# Fitting a minibinder to the strand edge of a ChrR-like cupin

A phenylalanine stands out at this site: it lies on a target strand whose backbone is available for hydrogen bonding, beside a patch of leucines. The target is a ChrR-like cupin domain-containing protein from a Planctomycetota bacterium, possibly just one domain of it.

Target sequence: MFQPIDLSTRKLSGLAVGDTEALPWRGTIVDGVAWLPLASDESVAVEDSSGMGGRRAGGAVLIRMAPGRGYPAHRHLGAEDVLVLQGGYVDEWGEHLQGEFVRYPPDSHHAPTATGDGDEPEGPSNPACILFSSIAGGIELLGRSTD

Starting binder, 94 residues: QSFEQMLEKLLDFLDELRKALESKEDGPGPQKFKLTAKTFRIAMSLIARAIFFAIKNGGIRYNFNFFDDDDDRDFFISFFKNFFKDYEDFFDDQ

A model of the two together, with the target as the first chain:
């Protein structure tokens, strides 16, 4: 029988705390990429302008990309501030690693790919990329027409 | 301390980082800054708190107004220490 994670028990510190799968990640339409909303401005209604599940409103989220997996090319509709919490990613502007804070200006675009080896199991030696992201205005996917 | 106060501190912290970057840059790409270990530890503590409250409230349509529980902060810090072993001594505050 599956039970959801219940942090009120505090025995979650006794779970495999290095196991990022313990967090209730919400999947995206992209395999290996998930997110966990921390806060959103609920006063701003959003429509998914891409039809691919992109986020359009401001807010704060965690983003998880499995090793070697990436999110489709997209344009930032407002500024995005990213803090790399674990692992790293590569985009058109270089490699971005744990502890780095990266600010993308409005109207910038990129296609981030997590570092690591997509052919190897995820674990301490091949970690997922975990990002904290504060987003103003959402994103617009650029690769929709490739489907 | 309420969840709103903790999240406000995180947002204020990010805003200070943003202001520091804006004072310097006119390049075409993203601006980047490497946090000191101390500053990263502070950020991780605040984010761990935000994760705890997000999980406790069950989801994505997250409302700031109903978080009061701050007693599992140590759980989230321990959780992140195991994620980010490269910062292990950063979280070692015993």
């Amino acid at each position: 029988m599956f039970q959801p994670i219940d942090l009120s028990t505090r025995k979650l510190s006794g779970l495999a705390v290095g196991d990022t799968e313990a967090l209730p990640w919400r999947g995206t339409i992209v395999d290996g990429v998930a997110w966990l909303p921390l806060a959103s401005d609920e006063s701003v209604a959003v429509e998914d302008s891409s039809g691919m599940g992109g986020r359009r409103a401001g807010g704060a989220v965690l983003i998880r990309m499995a090793p070697g997996r990436g999110y489709p090319a997209h344009r930032h509709l407002g500024a995005e501030d990213v803090l790399v919490l674990q692992g790293g990613y590569v985009d058109e502007w270089g490699e971005h690693l744990q502890g780095e804070f990266v600010r993308y200006p409005p109207d910038s675009h990129h296609a981030p790919t997590a570092t690591g080896d997509g052919d190897e199991p995820e674990g301490p030696s091949n970690p997922a990329c975990i990002l904290f992201s504060s987003i103003a205005g959402g994103i617009e996917l650029l690769g929709r027409s490739t489907d | 301390q309420s969840f709103e106060q903790m999240l406000e501190k995180l947002l204020d912290f990010l805003d200070e980082l943003r202001k520091a970057l804006e004072s310097k840059e006119d390049g075409p790409g993203p601006q980047k800054f490497k946090l000191t270990a101390k500053t990263f530890r502070i950020a991780m503590s605040l984010i761990a708190r935000a994760i705890f409250f997000a999980i406790k409230n069950g989801g994505i349509r997250y409302n700031f107004n109903f978080f009061d529980d701050d007693d599992d902060r140590d759980f989230f810090i321990s959780f992140f220490k195991n994620f980010f072993k490269d910062y292990e001594d950063f979280f070692d505050d015993q």

That phenylalanine is target F101. The starting binder paired a short strand with target G99 to R103, while its first two helices covered target F101, F132, L83 and L85. All structures and binding outcomes here were computed, with nothing measured. Each candidate was made from the best design so far, the template, and compared with it.

## F84W

With F84W, in helix 4, predicted affinity was about the same. Neither ring kept a steady contact with the target, so the larger one had no obvious surface to cover. The binder settled differently, bringing its R18 against target D81 and its L21 against target R103, but the template stayed.

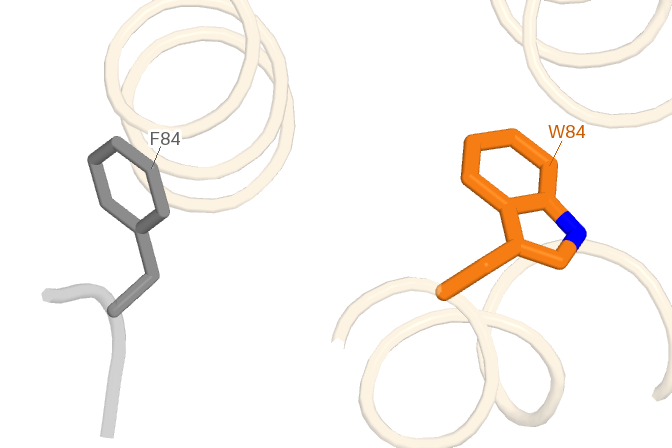
F84W with the old binder laid onto the new pose: old side chains are gray, new ones orange and target residues blue, though none is near enough to appear here. Here and below, any dashes link polar atoms that lie close in one sampled model; the text follows the consensus of the predictions, so the two can differ.

## F3Y

F3Y, early in helix 1, gave a better predicted binder and became the template. The phenylalanine had grazed target L38, while the tyrosine had no lasting contact. As the binder moved, its F66 reached target P24 and its I51 left target L38. The R18 and L21 contacts seen with F84W appeared too, but they had brought no benefit there. The contacts do not clearly explain this gain.

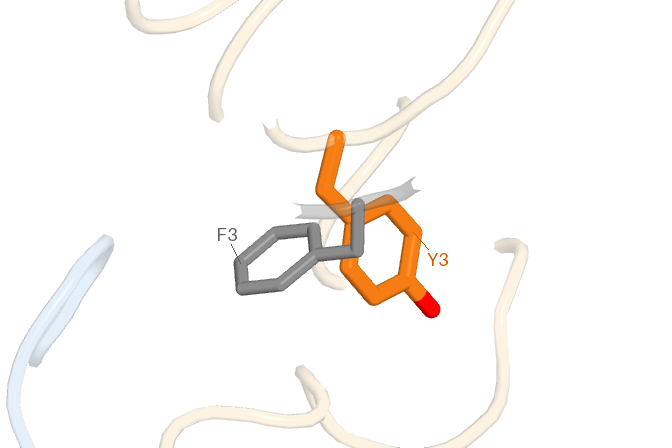
F3Y with the old binder laid onto the new pose and no target residue close enough to draw.

## F33V and F40A

The predicted effect of F33V with F40A was strongly negative. On the binder strand, valine kept both the backbone hydrogen bond and the side-chain contact with target F101. In helix 2, however, F40 had covered target L83, L85, Q98 and G99, and alanine held none of them. Uncovering that patch is the likelier cause, although the valine may have contributed.

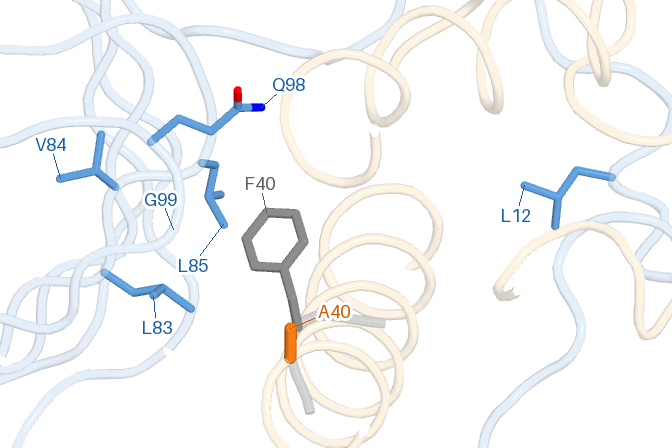
F40A near target L83, L85, Q98 and G99.

## P28N and P30A

Predicted affinity decreased with P28N and P30A, both in the loop before the binder strand. P28 had brushed target P105 and S108, and asparagine lost even that. A30 still met target W93 and Y104 but no longer reached V102. Prolines restrict the backbone, so removing both may also have loosened the approach to the strand.

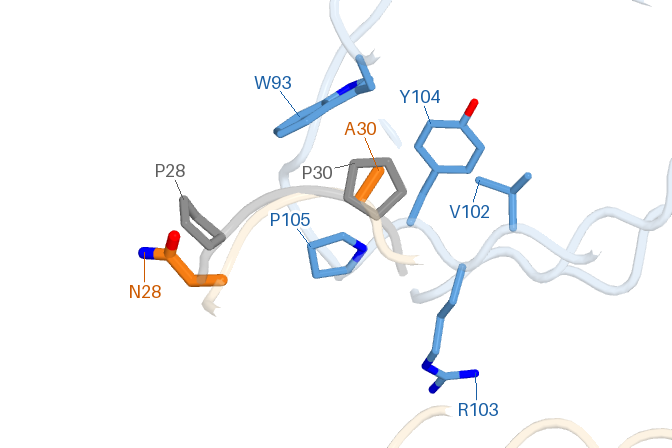
P30A and P28N beside target W93, V102, Y104 and P105.

## F33M and I60L

F33M with I60L left predicted affinity essentially unchanged, and the template was retained. Methionine preserved the strand's backbone bond and lay against target F101, suggesting that a flexible hydrophobic chain can stand in for the ring. In helix 3, position 60 traded target L38 for P24 and L36, one nonpolar surface for another.

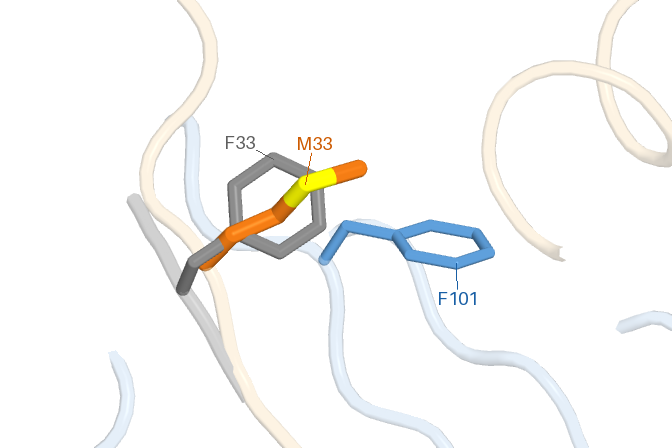
F33M next to target F101.

## Y62F and D86E

The predicted effect of Y62F and D86E was neutral, so neither was kept. Without its hydroxyl, the helix 3 ring at position 62 found target P24, while binder F66 lost that same residue. In helix 4, glutamate failed to keep the salt bridge from D86 to target R10. Gains and losses may have cancelled, or these contacts may have mattered little.

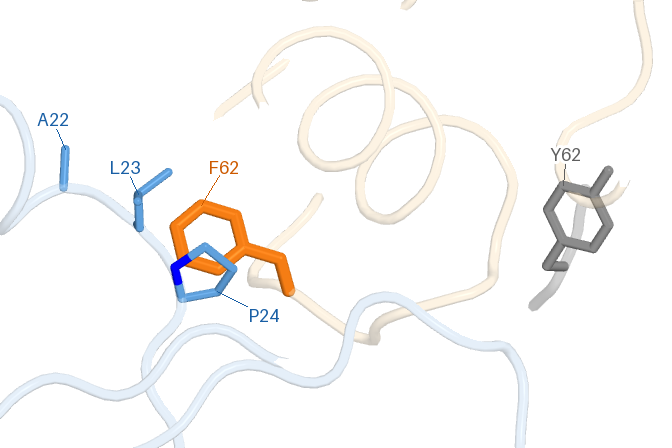
Y62F near target A22, L23 and P24, with the old binder laid onto the new pose.

## L17I and N63Y

L17I with N63Y made a poorer predicted binder. In helix 1, isoleucine still touched target F101 as leucine had, and position 63 in helix 3 had no stable target contact before or after. The contacts leave the decline unexplained, though isoleucine's branching near the backbone generally suits a helix less well.

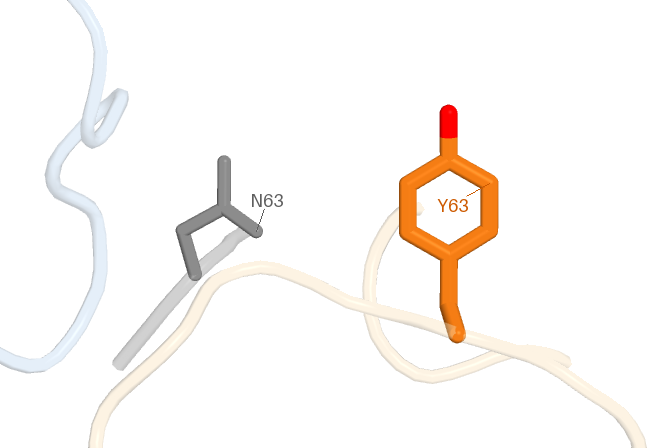
N63Y with the old binder laid onto the new pose and no target residue in drawing range.

## F33I and A43D

By the model, F33I with A43D was far less likely to bind. No reliable arrangement of the complex emerged, so there were no new contacts to read. In the template, F33 had paired with target F101, and A43 in helix 2 had just reached target L83. A charge beside that leucine would plausibly be costly, but the swaps were not separated.

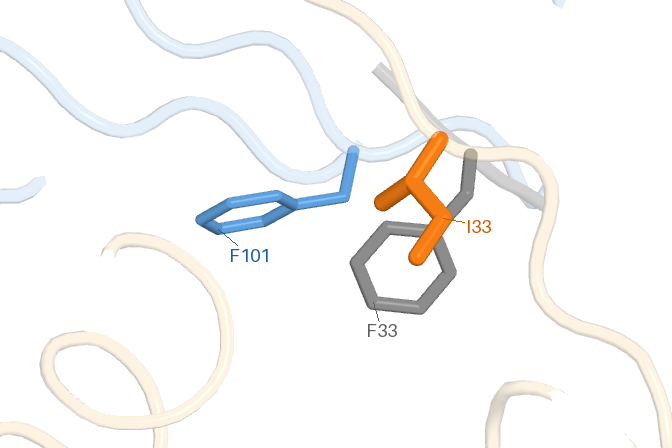
F33I and target F101.

## L14M and G29K

Predicted affinity increased with L14M and G29K, and this candidate became the template. In helix 1, L14 had rested on target F132, whereas the longer methionine spanned both F132 and F101. In the loop, glycine had only skimmed target W93 and P105, while lysine lay against W93, as its long aliphatic stem allows. Either could account for the gain, which came despite losses elsewhere, including binder P30's contact with target V102.

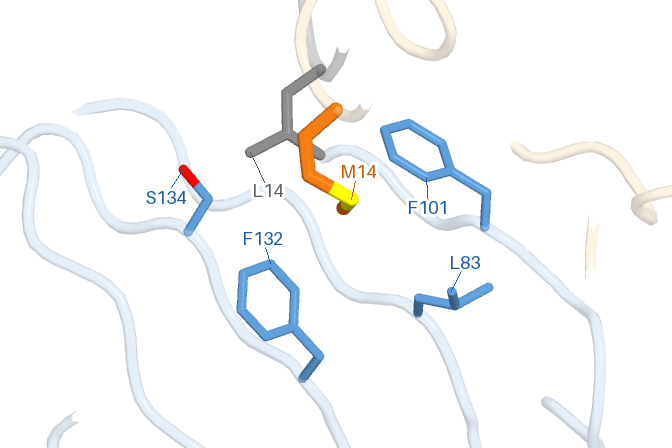
L14M among target L83, F101, F132 and S134.

## F33I and S78K

F33I paired with S78K had lower predicted affinity. Isoleucine kept the backbone bond and side-chain contact with target F101, and position 78 in helix 4 engaged the target in neither form. The contacts show no clear cause, though a short, branched residue may cover F101 less well. The milder decline here suggests that A43D contributed to the earlier large drop.

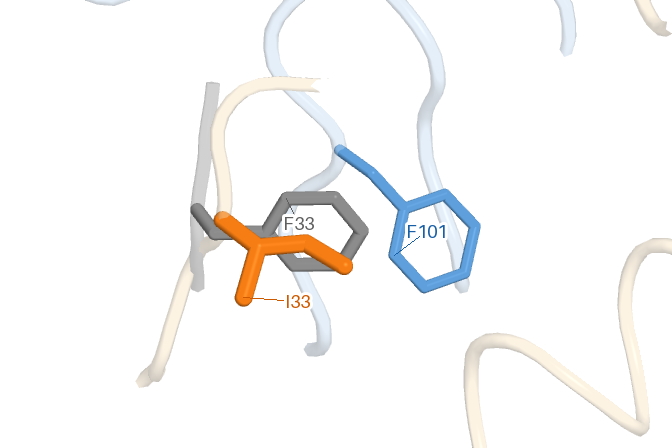
F33I beside target F101, with the old binder laid onto the new pose.

## P30F

On its own, P30F sharply decreased predicted affinity. The phenylalanine kept this loop position's contacts with target W93 and Y104 and added V102. However, the binder shifted, its K29 left target W93 and its L21 left target R103. Since the alanine-containing candidate also declined, proline's compact ring and constrained backbone probably matter more than extra surface.

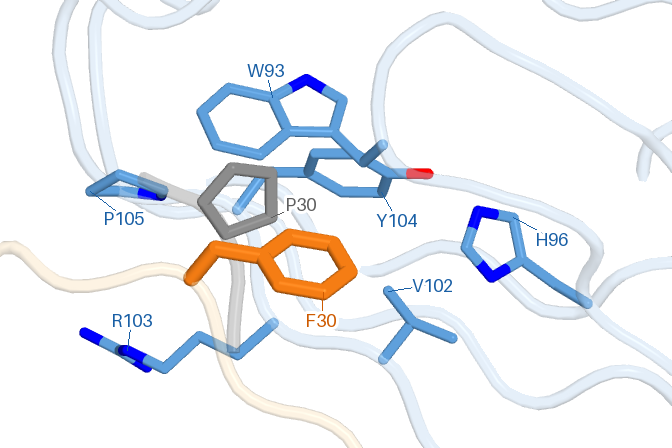
P30F among target W93, H96, V102 and Y104.

## Q31I and F76T

The predicted effect of Q31I with F76T was negative. On the strand, isoleucine retained the backbone hydrogen bond to target R103, although binder L21 lost touch with that arginine. Position 76 in helix 4 had no consistent target contact either way. Glutamine may be a better neighbor for R103, or shrinking F76 may have disturbed the binder's own packing.

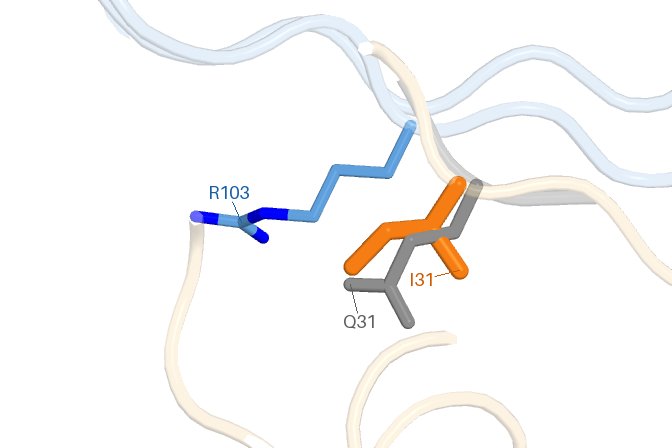
Q31I opposite target R103.

## A43Q and D70G

A43Q with D70G was a much poorer predicted binder. In helix 2, glutamine pressed against target L83, which alanine had only brushed, while loop position 70 stayed clear of the target. Closer contact need not be favorable: a larger polar group here may crowd the hydrophobic interface. Added loop flexibility from glycine could also have played a part.

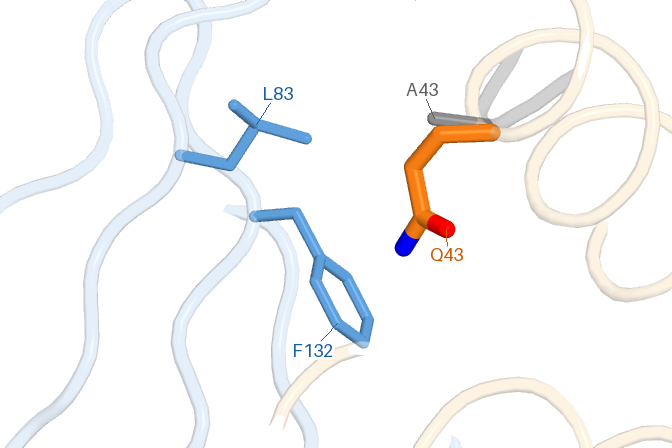
A43Q near target L83 and F132.

## F40N

Predicted affinity was lower with F40N alone. The helix 2 phenylalanine had covered target L85, Q98 and G99, whereas asparagine made only a glancing contact with G99. New contacts from binder M14 to target D81 and binder I51 to target L38 did not compensate. Together with the F40A candidate, this points to a need for nonpolar bulk here.

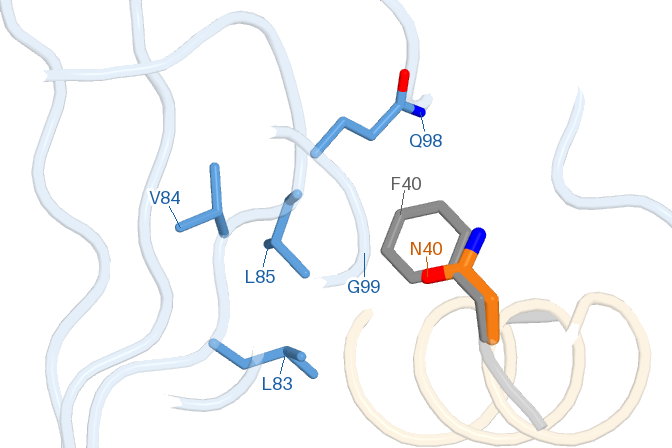
F40N facing target L85, Q98 and G99.

## R18Q and A43W

R18Q with A43W was far less likely to bind, according to the model, which found no dependable placement for the binder. In the template, R18 in helix 1 had formed a salt bridge with target D81 while lying against the like-charged R103. Glutamine removed that charge, and tryptophan put great bulk where A43 had grazed target L83. Either could be responsible, but every candidate that enlarged A43 fell steeply.

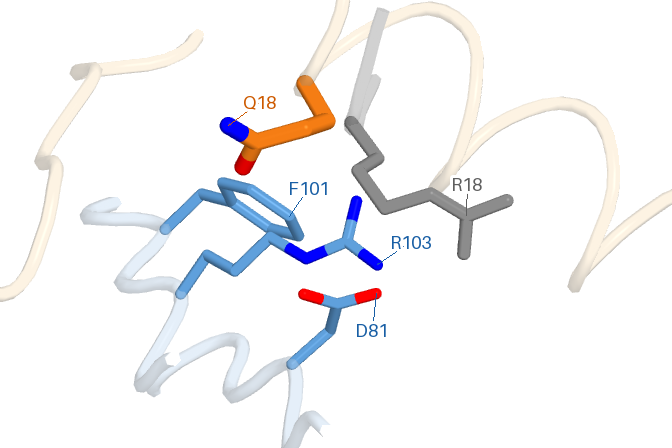
R18Q with target D81, F101 and R103.

## L35I and A54M

L35I with A54M had higher predicted affinity and took over as the template. Just after the strand, isoleucine kept the backbone bond to target G99 and the contact with L83, while exchanging contact with F101 for G99. In helix 2, A54 had lacked a steady partner, but methionine reached target L36 and L38. Binder I47 also gained target L62. Covering more of the leucine surface is a plausible explanation, though neither swap was tested alone.

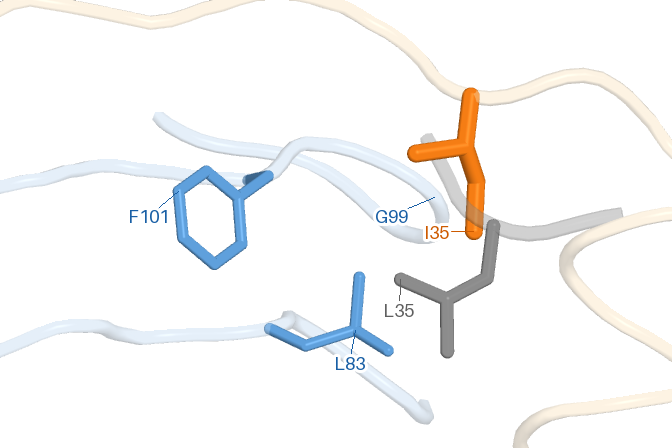
L35I beside target L83, G99 and F101.

## Q31N

Predicted affinity decreased with Q31N. The strand's backbone bond to target R103 survived and the binder shifted, but no contact change accounts for the result. Asparagine is shorter and generally less suited to strands. That argument would not cover the isoleucine tried earlier, so glutamine's combination of length and polarity may be what fits.

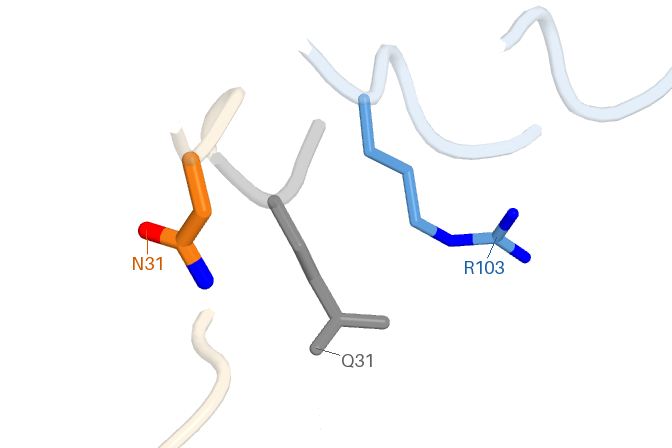
Q31N across from target R103.

## P30F and S78K

Combining P30F with S78K had a strongly negative predicted effect. The loop phenylalanine added target H96 and V102 to proline's contacts with W93 and Y104, while position 78 in helix 4 again had no target partner. Binder K29 once more lost target W93, and binder I35 lost its packing against target G99. Since P30F alone had caused a similar fall, it was probably the main cause.

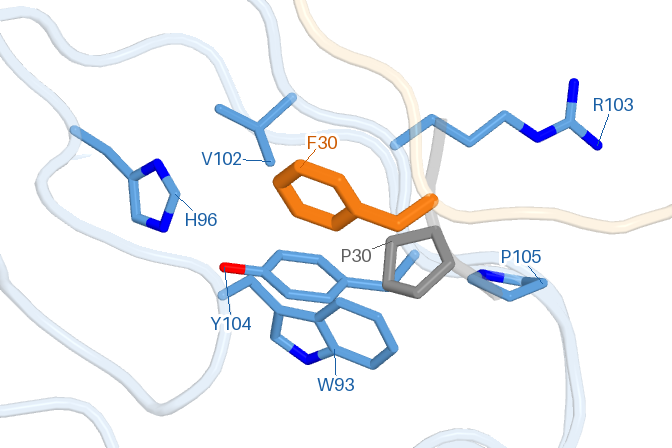
P30F surrounded by target W93, H96, V102 and Y104.

## The resulting design

The best design carried F3Y, L14M, G29K, L35I and A54M. It was a far better predicted binder than the start, with a confidently modelled interface.

Final sequence: QSYEQMLEKLLDFMDELRKALESKEDGPKPQKFKITAKTFRIAMSLIARAIFFMIKNGGIRYNFNFFDDDDDRDFFISFFKNFFKDYEDFFDDQ

In this complex, binder Y3 hydrogen-bonded to the backbone of target L38, a contact not seen when the swap was introduced. Binder D26 formed a salt bridge with target R103, and helix 4 lay along target T20, L23, I130, Q86 and Q98.

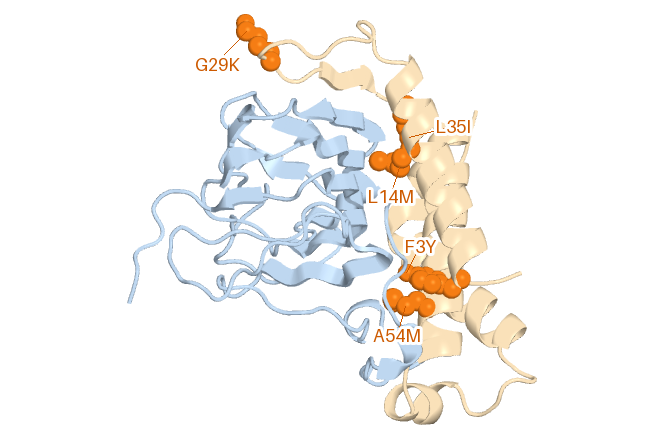
The whole final complex, with the target pale blue, the binder pale orange and side chains that differ from the start shown as orange spheres.

## What this target wants from a binder

The predictions favor a strand pairing through binder positions 31, 33 and 35 with the backbone of target R103, F101 and G99. Side chains still mattered along it, with glutamine preferred at 31, phenylalanine or possibly methionine at 33, and leucine or isoleucine at 35. Binder K32, never varied, supplied a salt bridge to target E100 and hydrogen bonds to E95 and H96. Ahead of the strand, the model favors proline at 30 against target W93 and Y104.

Around that strand, the predictions favor broad hydrophobic cover: a large nonpolar residue at binder position 40 over target L85 and G99, aliphatic chains at 44, 47 and 51, and a small alanine at 43 beside target L83. Methionines at 14 and 54 extended the cover over target F101, F132, L36 and L38, and lysine at 29 lay on target W93, though each arrived with a second swap. Tyrosine at 3 helped by itself.

The clearest things to avoid, by the model, are phenylalanine at 30, a small or polar residue at 40 and asparagine at 31. Larger residues at 43 and valine or isoleucine at 33 also look unfavorable, although they were only tried in pairs.